The target is RraB, a ribonuclease E inhibitor from Pseudoalteromonas, and the binder is an antibody Fv. All structures and binding effects here are model predictions, so experiments could tell a different story.

Target sequence: MMEEFPNDDDGRTLKELAQYGIKTGSKIDIEFYCYAKDLTTAKSICDEKFVSDNYETDIFENEEADSSLESISVYFKKNVILNYENVINEQLELNRILSEFGTKCDGWGALIDSPNS

Starting design: VH: QVQLQESGPGLVKPSETLSLTCSISGVSVSDVLLSWIRQSPGKGLEWIGYIENGETTNYNPSLKSRLTISVDTSKNQFSLKITSVTAADTAVYYCASTQGGVTRLLVYWGQGTPVTVSS VL: EIVLTQSPATLSVSPGGRASLSCRASQSIENFLSWYQQKPGQAPRLVIYGAFFRATDISPRFSGSRSGTDFNLTISRMQSGDFAVYFCQQSYDDSWTFGQGTKLEIK

Backbone model:
Amino acid sequence: MMEEFPNDDDGRTLKELAQYGIKTGSKIDIEFYCYAKDLTTAKSICDEKFVSDNYETDIFENEEADSSLESISVYFKKNVILNYENVINEQLELNRILSEFGTKCDGWGALIDSPNS
Amino acid sequence: QVQLQESGPGLVKPSETLSLTCSISGVSVSDVLLSWIRQSPGKGLEWIGYIENGETTNYNPSLKSRLTISVDTSKNQFSLKITSVTAADTAVYYCASTQGGVTRLLVYWGQGTPVTVSS
Amino acid sequence: EIVLTQSPATLSVSPGGRASLSCRASQSIENFLSWYQQKPGQAPRLVIYGAFFRATDISPRFSGSRSGTDFNLTISRMQSGDFAVYFCQQSYDDSWTFGQGTKLEIK
């Protein structure tokens, strides 16, 4: 039976994941992300109590050898029961914090294992 | 902590049958998709076939007439047989599986076992 | 049969540089494209699935993109552990195929 998904970016992501068998109701690690204007901002976001209490975070600072300007990426990992309501609610809560830093969630994905050999 | 390990003879004579076994721990063979993949210097990575949930098989069409993939649920193993082998079947053979509940995606891999087809 | 054509065959990049690896599908495969990394003597390791999604513990320096049937893997700030062979793989239909690989080597 085909699952119905809302016609927005989050619904499309859920549909793509379902095609890999990652269905609504699965308990899985997901990762949200945003871009910060600089490293100081990224560290401040990660230090927010709500963020540190609810997510495992990481900061990616892109230093390009070819001189391109790229933003700082901030990642927020959390184990959730995967469904549209939970994904939307997590983003809404993150965006309350992120808006104070001039940014927002730009997307998310499910984390599938990749063990080193 | 899903782990896979290939085993079988490393040398097979032309025209004979290549037979390999993959032992799985950490998940039941009935709960995942399990696949054989081989790698040779001339062909790179080549998907051989899979068995899904211990029941449904799909084979690479180029090899299908010579392949059998089967499971032994009591030993939590699945196996590969390729008949009428030639030098073209010389490769490193991998078994791999999906993460439970996942399809289309090979996540856990064995270390690989080299097989040479030679007189 | 769905053919995946990778280019270039070999790409030389200095440490700290940026690599872009191409994989072109012979027909639409939607987003059913995965990227694997393989180091000498090791099995392939999943890096990207669904054209865009990083596997667990894969550095955000790795990103995937798609334009129609053209897919790219981009690796920023190349580190010593990133020099390896990269394969794309499609799982759109029941007859899975791999690209022939791109060897990413130190310049």

Residues are numbered sequentially along each chain, not by an antibody scheme. The starting design sits across a target helix bearing Glu16, Gln19 and Tyr20, and along the stretch from Ala110 to Ser117. Heavy-chain CDR-H3 and light-chain CDR-L2 reach both, while CDR-L1 meets the helix. The light-chain framework also takes part, extending to the target's Phe60 and Tyr75.

How should the light-chain E30Q variant rank against the starting design? Result: far below it in predicted binding.

Glu30, in CDR-L1, only grazes the target's Gln19, whereas the neutral glutamine hydrogen bonds to it. Elsewhere, contacts shift both ways: heavy-chain Val102 reaches the target's Ile22, but heavy-chain Thr103 stops nestling against Tyr20, and light-chain framework contacts with Glu64 and Ser117 disappear. These changes do not clearly explain so large a drop, and a new hydrogen bond is evidently no guarantee of progress.

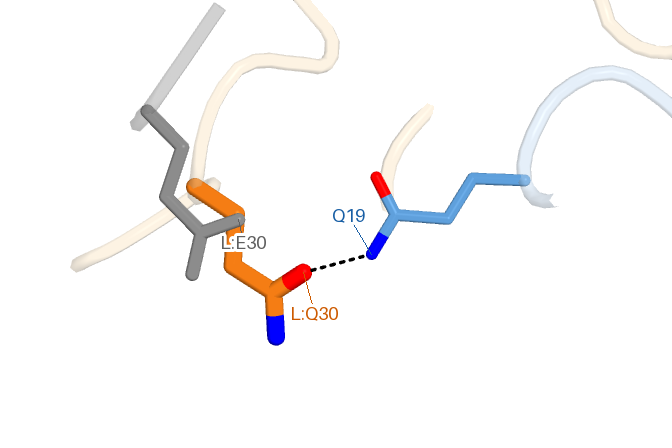
Light-chain E30Q beside the target's Gln19, with the old side chain in gray, the new one in orange and target residues in blue. In every panel, a dashed line is a polar contact in that particular model; some don't hold up in repeat predictions, and the text doesn't count them.

Can light-chain N31P be regarded as beneficial for engaging the target? Result: no, it is predicted to be detrimental.

Asn31, also in CDR-L1, hydrogen bonds to the target's Glu16. Proline still touches Glu16 but has no hydrogen to donate, and it constrains the loop backbone. Losing a polar partner for that carboxylate is a plausible cause.

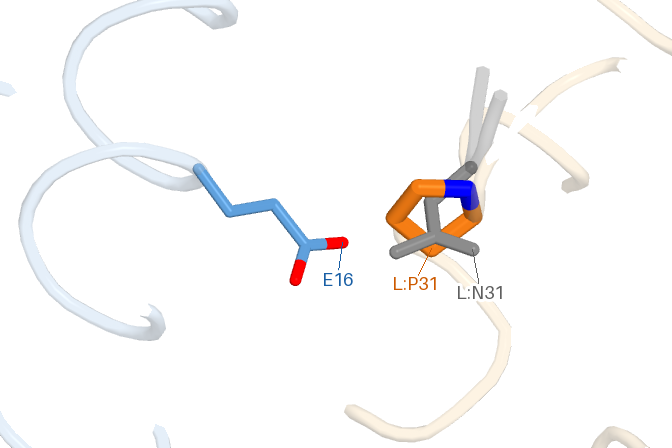
Light-chain N31P beside the target's Glu16.

What is the expected outcome of light-chain A55L? Result: probably unchanged binding.

Ala55, in CDR-L2, lies just within reach of target residues Leu111 to Ser114. Leucine extends far enough to rest against Ile112 and Ser114. Meanwhile, heavy-chain Val107 shifts from the target's Asp113 to Pro115, and heavy-chain Tyr108 loses its hydrogen bond to Asp113. The gains and losses may cancel.

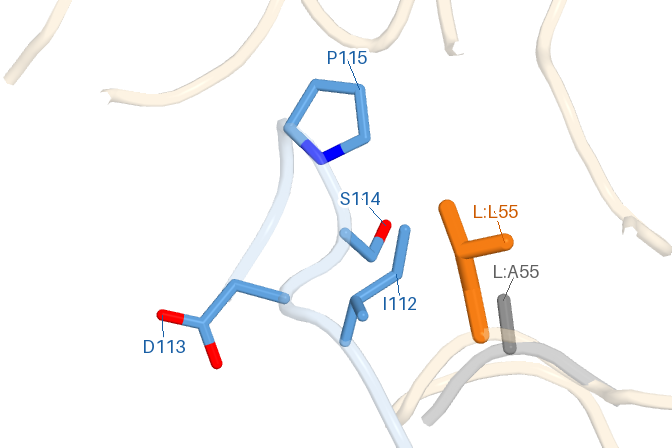
Light-chain A55L with the target's Ile112, Asp113, Ser114 and Pro115.

Would binding suffer with heavy-chain L105F? Result: yes, it is predicted to weaken.

Leu105, in CDR-H3, lies against the target's Tyr20 and Ile112, and phenylalanine reaches the same residues. Its neighbors fare less well: heavy-chain Thr103 loses its close fit against Tyr20, and Arg104 its hydrogen bond to the target's Gln19 backbone. The larger ring may nudge the loop out of position.

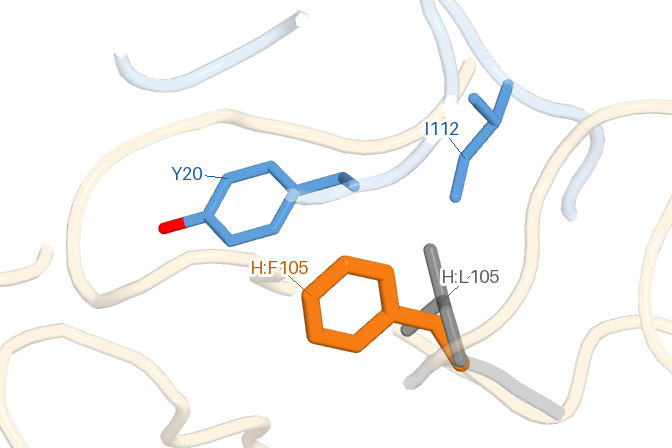
Heavy-chain L105F with the target's Tyr20 and Ile112.

Is the light-chain A55V variant predicted to bind more strongly? Result: yes, it appears to, and it becomes the current lead.

Like leucine, valine turns alanine's glancing approach into firm contact with the target's Ile112 and Ser114. It also costs heavy-chain Val107 and Tyr108 their hold on Asp113. The contacts therefore do not explain why only valine helps. Perhaps its shorter, branched side chain fills the space with less strain.

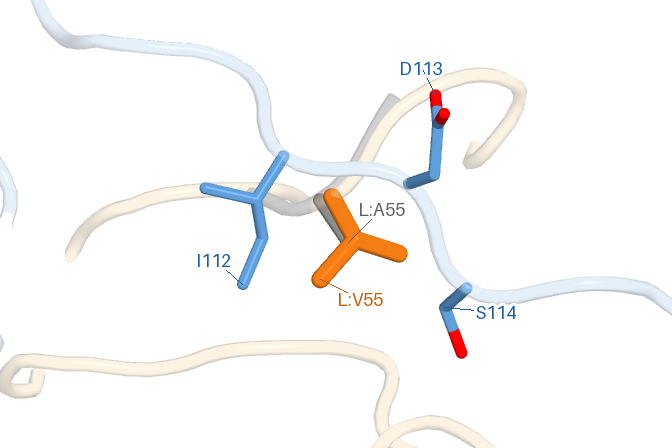
Light-chain A55V with the target's Ile112, Asp113 and Ser114.

Imagine the current lead with light-chain F52R. How would its affinity compare? Result: predicted affinity is higher, and this variant takes over as the current lead, keeping Val55.

Phe52, in CDR-L2, makes no lasting contact with the target. Arginine hydrogen bonds to the target's Thr13 and forms a salt bridge with Glu16. A long, positively charged side chain suits this acidic spot on the helix, and it seems to outweigh the packing lost at light-chain Asn31 and Arg77.

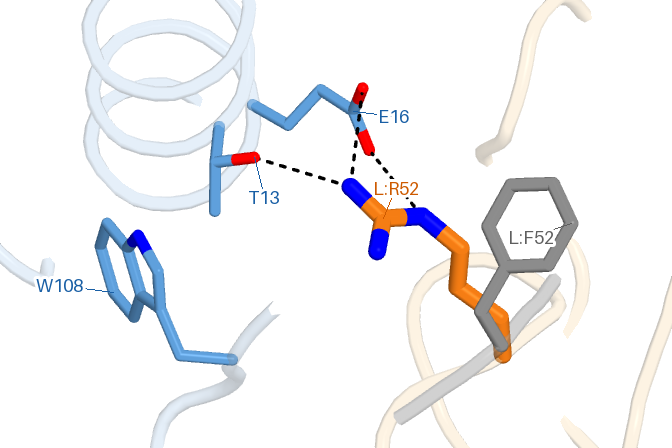
Light-chain F52R with the target's Thr13, Glu16 and Trp108.

Where should light-chain R52L rank against the current lead? Result: below it in modelled binding.

Leucine gives up arginine's bonds to the target's Thr13 and Glu16 and, like the original phenylalanine, finds no stable partner. Light-chain Asn31 and Arg77 regain their packing, but that does not compensate. With both nonpolar residues trailing arginine, the benefit probably comes from its charge and hydrogen bonding.

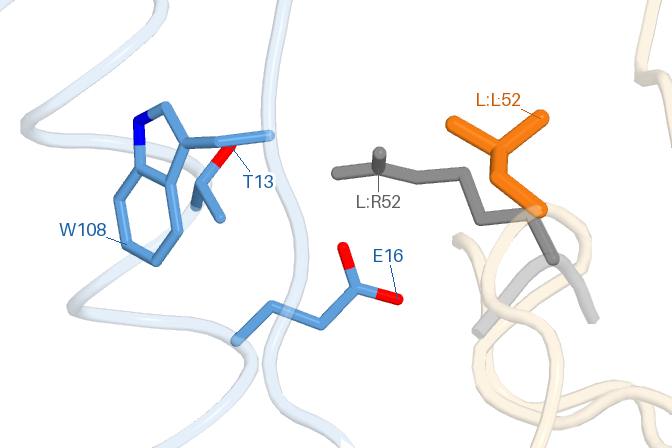
Light-chain R52L with the target's Thr13, Glu16 and Trp108.

Does light-chain Y49L help the binder engage the target? Result: no, it is predicted to be highly detrimental.

Tyr49 is a framework residue just before CDR-L2. Its ring sits among the target's Leu17, Tyr20, Ile22 and Ile112, and it hydrogen bonds to the Ala110 backbone. Leucine retains only the Ile112 contact. Hydrophobicity alone seems insufficient here: tyrosine has the reach to join the helix to the Ala110 stretch, plus a hydroxyl for polar contact.

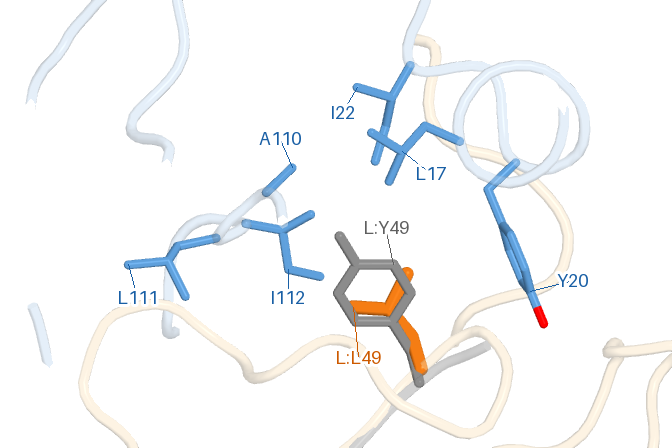
Light-chain Y49L with the target's Leu17, Tyr20, Ile22, Ala110, Leu111 and Ile112.

What should we expect from heavy-chain V107I? Result: binding is predicted to stay about the same.

In the current lead, this CDR-H3 valine only brushes the target's Ile112, Asp113 and Pro115. Isoleucine adds Ser114 to that loose association without settling against any of them, so the extra carbon apparently buys little. Valine stays.

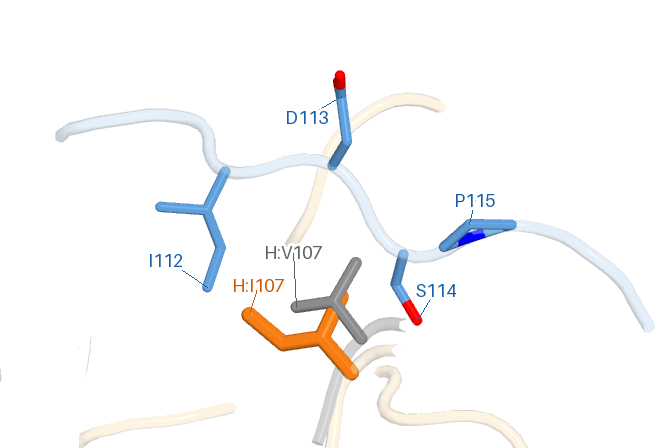
Heavy-chain V107I with the target's Ile112, Asp113, Ser114 and Pro115.

If light-chain R54P were made, would binding suffer? Result: no, it is expected to hold roughly steady.

Arg54, in CDR-L2, forms a salt bridge with the target's Glu31. Proline loses it and merely skims Ala110 and Leu111. The contacts do not show why this is tolerated, though a salt bridge can be worth little if water competes for both charges. The current lead keeps its arginine.

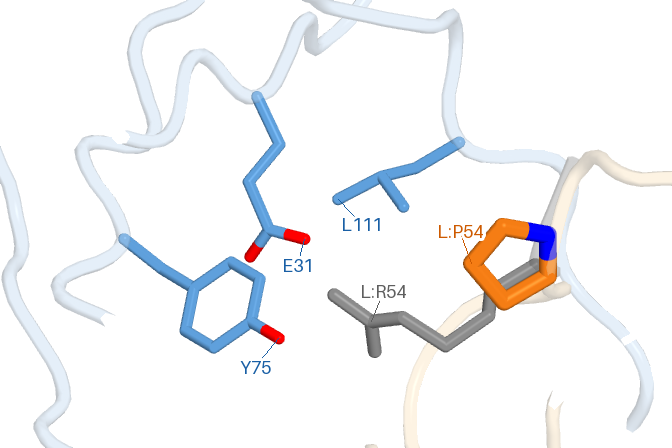
Light-chain R54P with the target's Glu31, Tyr75 and Leu111.

Is the light-chain G50R variant predicted to bind more strongly? Result: no, it appears to bind far more weakly.

Gly50, in CDR-L2, hydrogen bonds through its backbone to the target's Tyr20. With arginine there, the prediction yields no reliable placement, so new contacts cannot be interpreted. Such a close backbone approach probably leaves little room for a large side chain.

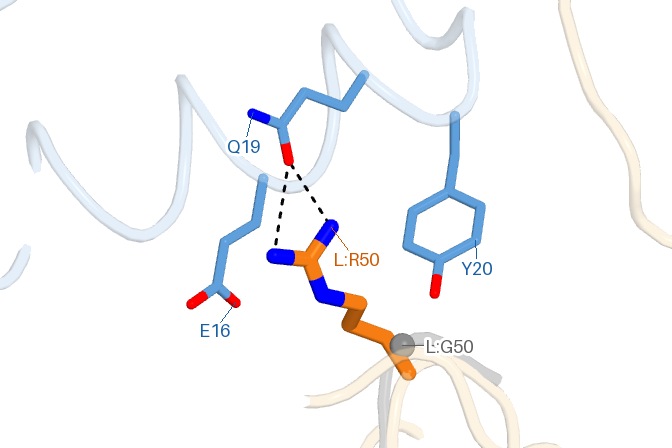
Light-chain G50R with the target's Glu16, Gln19 and Tyr20.

Picture a binder differing from the current lead only by heavy-chain L105K. How would its affinity compare? Result: predicted affinity is much lower.

Leu105 rests against the target's Tyr20 in the current lead. Lysine touches both Tyr20 and Ile112, but it brings a charge into nonpolar surroundings, and light-chain Tyr49 loses contact with the target's Leu17. Taken with the phenylalanine variant, this suggests the site prefers a medium-sized, uncharged side chain.

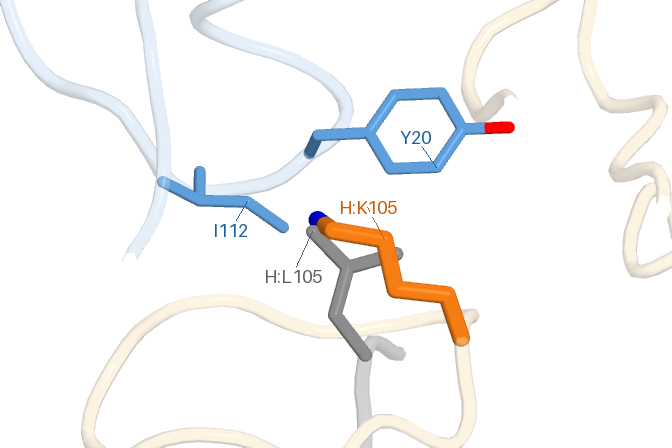
Heavy-chain L105K with the target's Tyr20 and Ile112.

How should heavy-chain Q99L rank against the current lead? Result: about level in predicted binding, so it is not carried forward.

Gln99, in CDR-H3, hydrogen bonds to the target's Asp113 backbone. Leucine cannot do so and has only faint contact with Ile112 and Asp113. Either the bond contributes little, or new packing by light-chain Arg18 and Arg77 against the target's Glu64 and Phe60 offsets its loss.

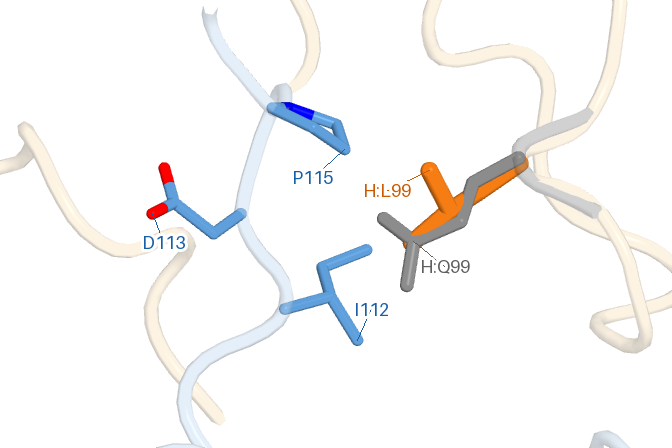
Heavy-chain Q99L with the target's Ile112, Asp113 and Pro115.

Can light-chain F32L be considered beneficial for engaging the target? Result: yes, it is predicted to be beneficial, and it joins the current lead.

Phe32, in CDR-L1, leans on the target's Gln19 and Tyr20, and leucine preserves both contacts with less bulk. Nearby, light-chain Glu30 gains a hydrogen bond to Gln19, while Asn31 loses a backbone bond to Tyr20. The smaller side chain may let the loop sit more comfortably on the helix. The new bond alone is an uncertain explanation, since E30Q also formed one and fared poorly.

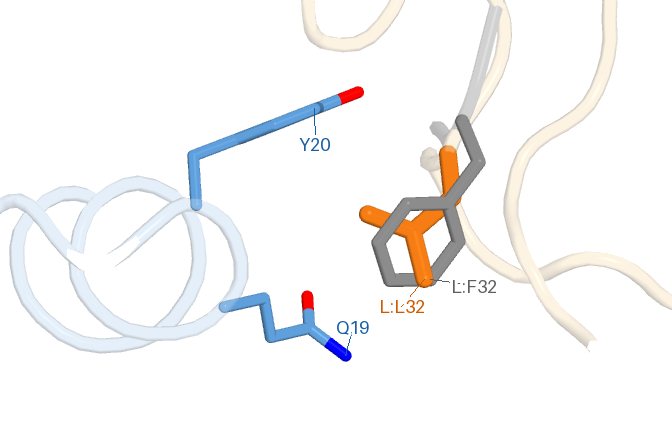
Light-chain F32L with the target's Gln19 and Tyr20.

The best design overall carries the light-chain mutations A55V, F52R and F32L. It is predicted to bind far better than the starting design, and its interface is modelled with confidence.

Final design: VH: QVQLQESGPGLVKPSETLSLTCSISGVSVSDVLLSWIRQSPGKGLEWIGYIENGETTNYNPSLKSRLTISVDTSKNQFSLKITSVTAADTAVYYCASTQGGVTRLLVYWGQGTPVTVSS VL: EIVLTQSPATLSVSPGGRASLSCRASQSIENLLSWYQQKPGQAPRLVIYGARFRVTDISPRFSGSRSGTDFNLTISRMQSGDFAVYFCQQSYDDSWTFGQGTKLEIK

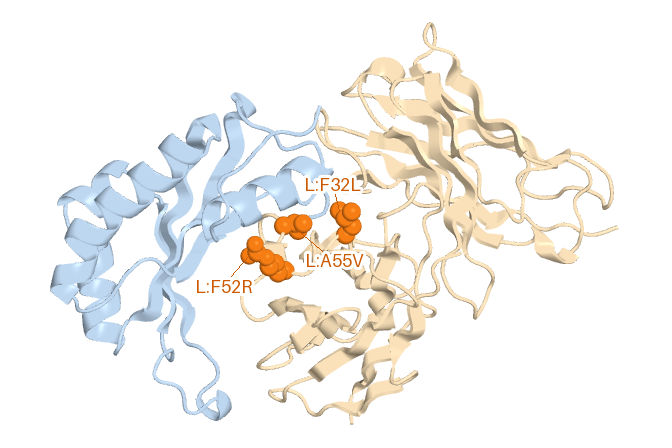
The whole final complex, with the target in pale blue, the binder in pale orange and the side chains that differ from the start as orange spheres.

The predictions favor a binder that grips both the target's Tyr20 helix and its Ile112 stretch. At the center, they favor tyrosine at light-chain 49 to span the two, glycine at light-chain 50 for a close approach, and leucine at heavy-chain 105 and light-chain 32 against Tyr20. A compact valine at light-chain 55 suits Ile112 and Ser114. The target's Glu16 is best met by polar partners, arginine at light-chain 52 and asparagine at 31, and glutamate is preferred to glutamine at light-chain 30.

Heavy-chain 99 and 107 and light-chain 54 tolerate the substitutions tried. What the predictions discourage is extra bulk or positive charge beside the target's Tyr20, a smaller residue in place of light-chain Tyr49, and nonpolar replacements for the side chains that bond to the target's Glu16.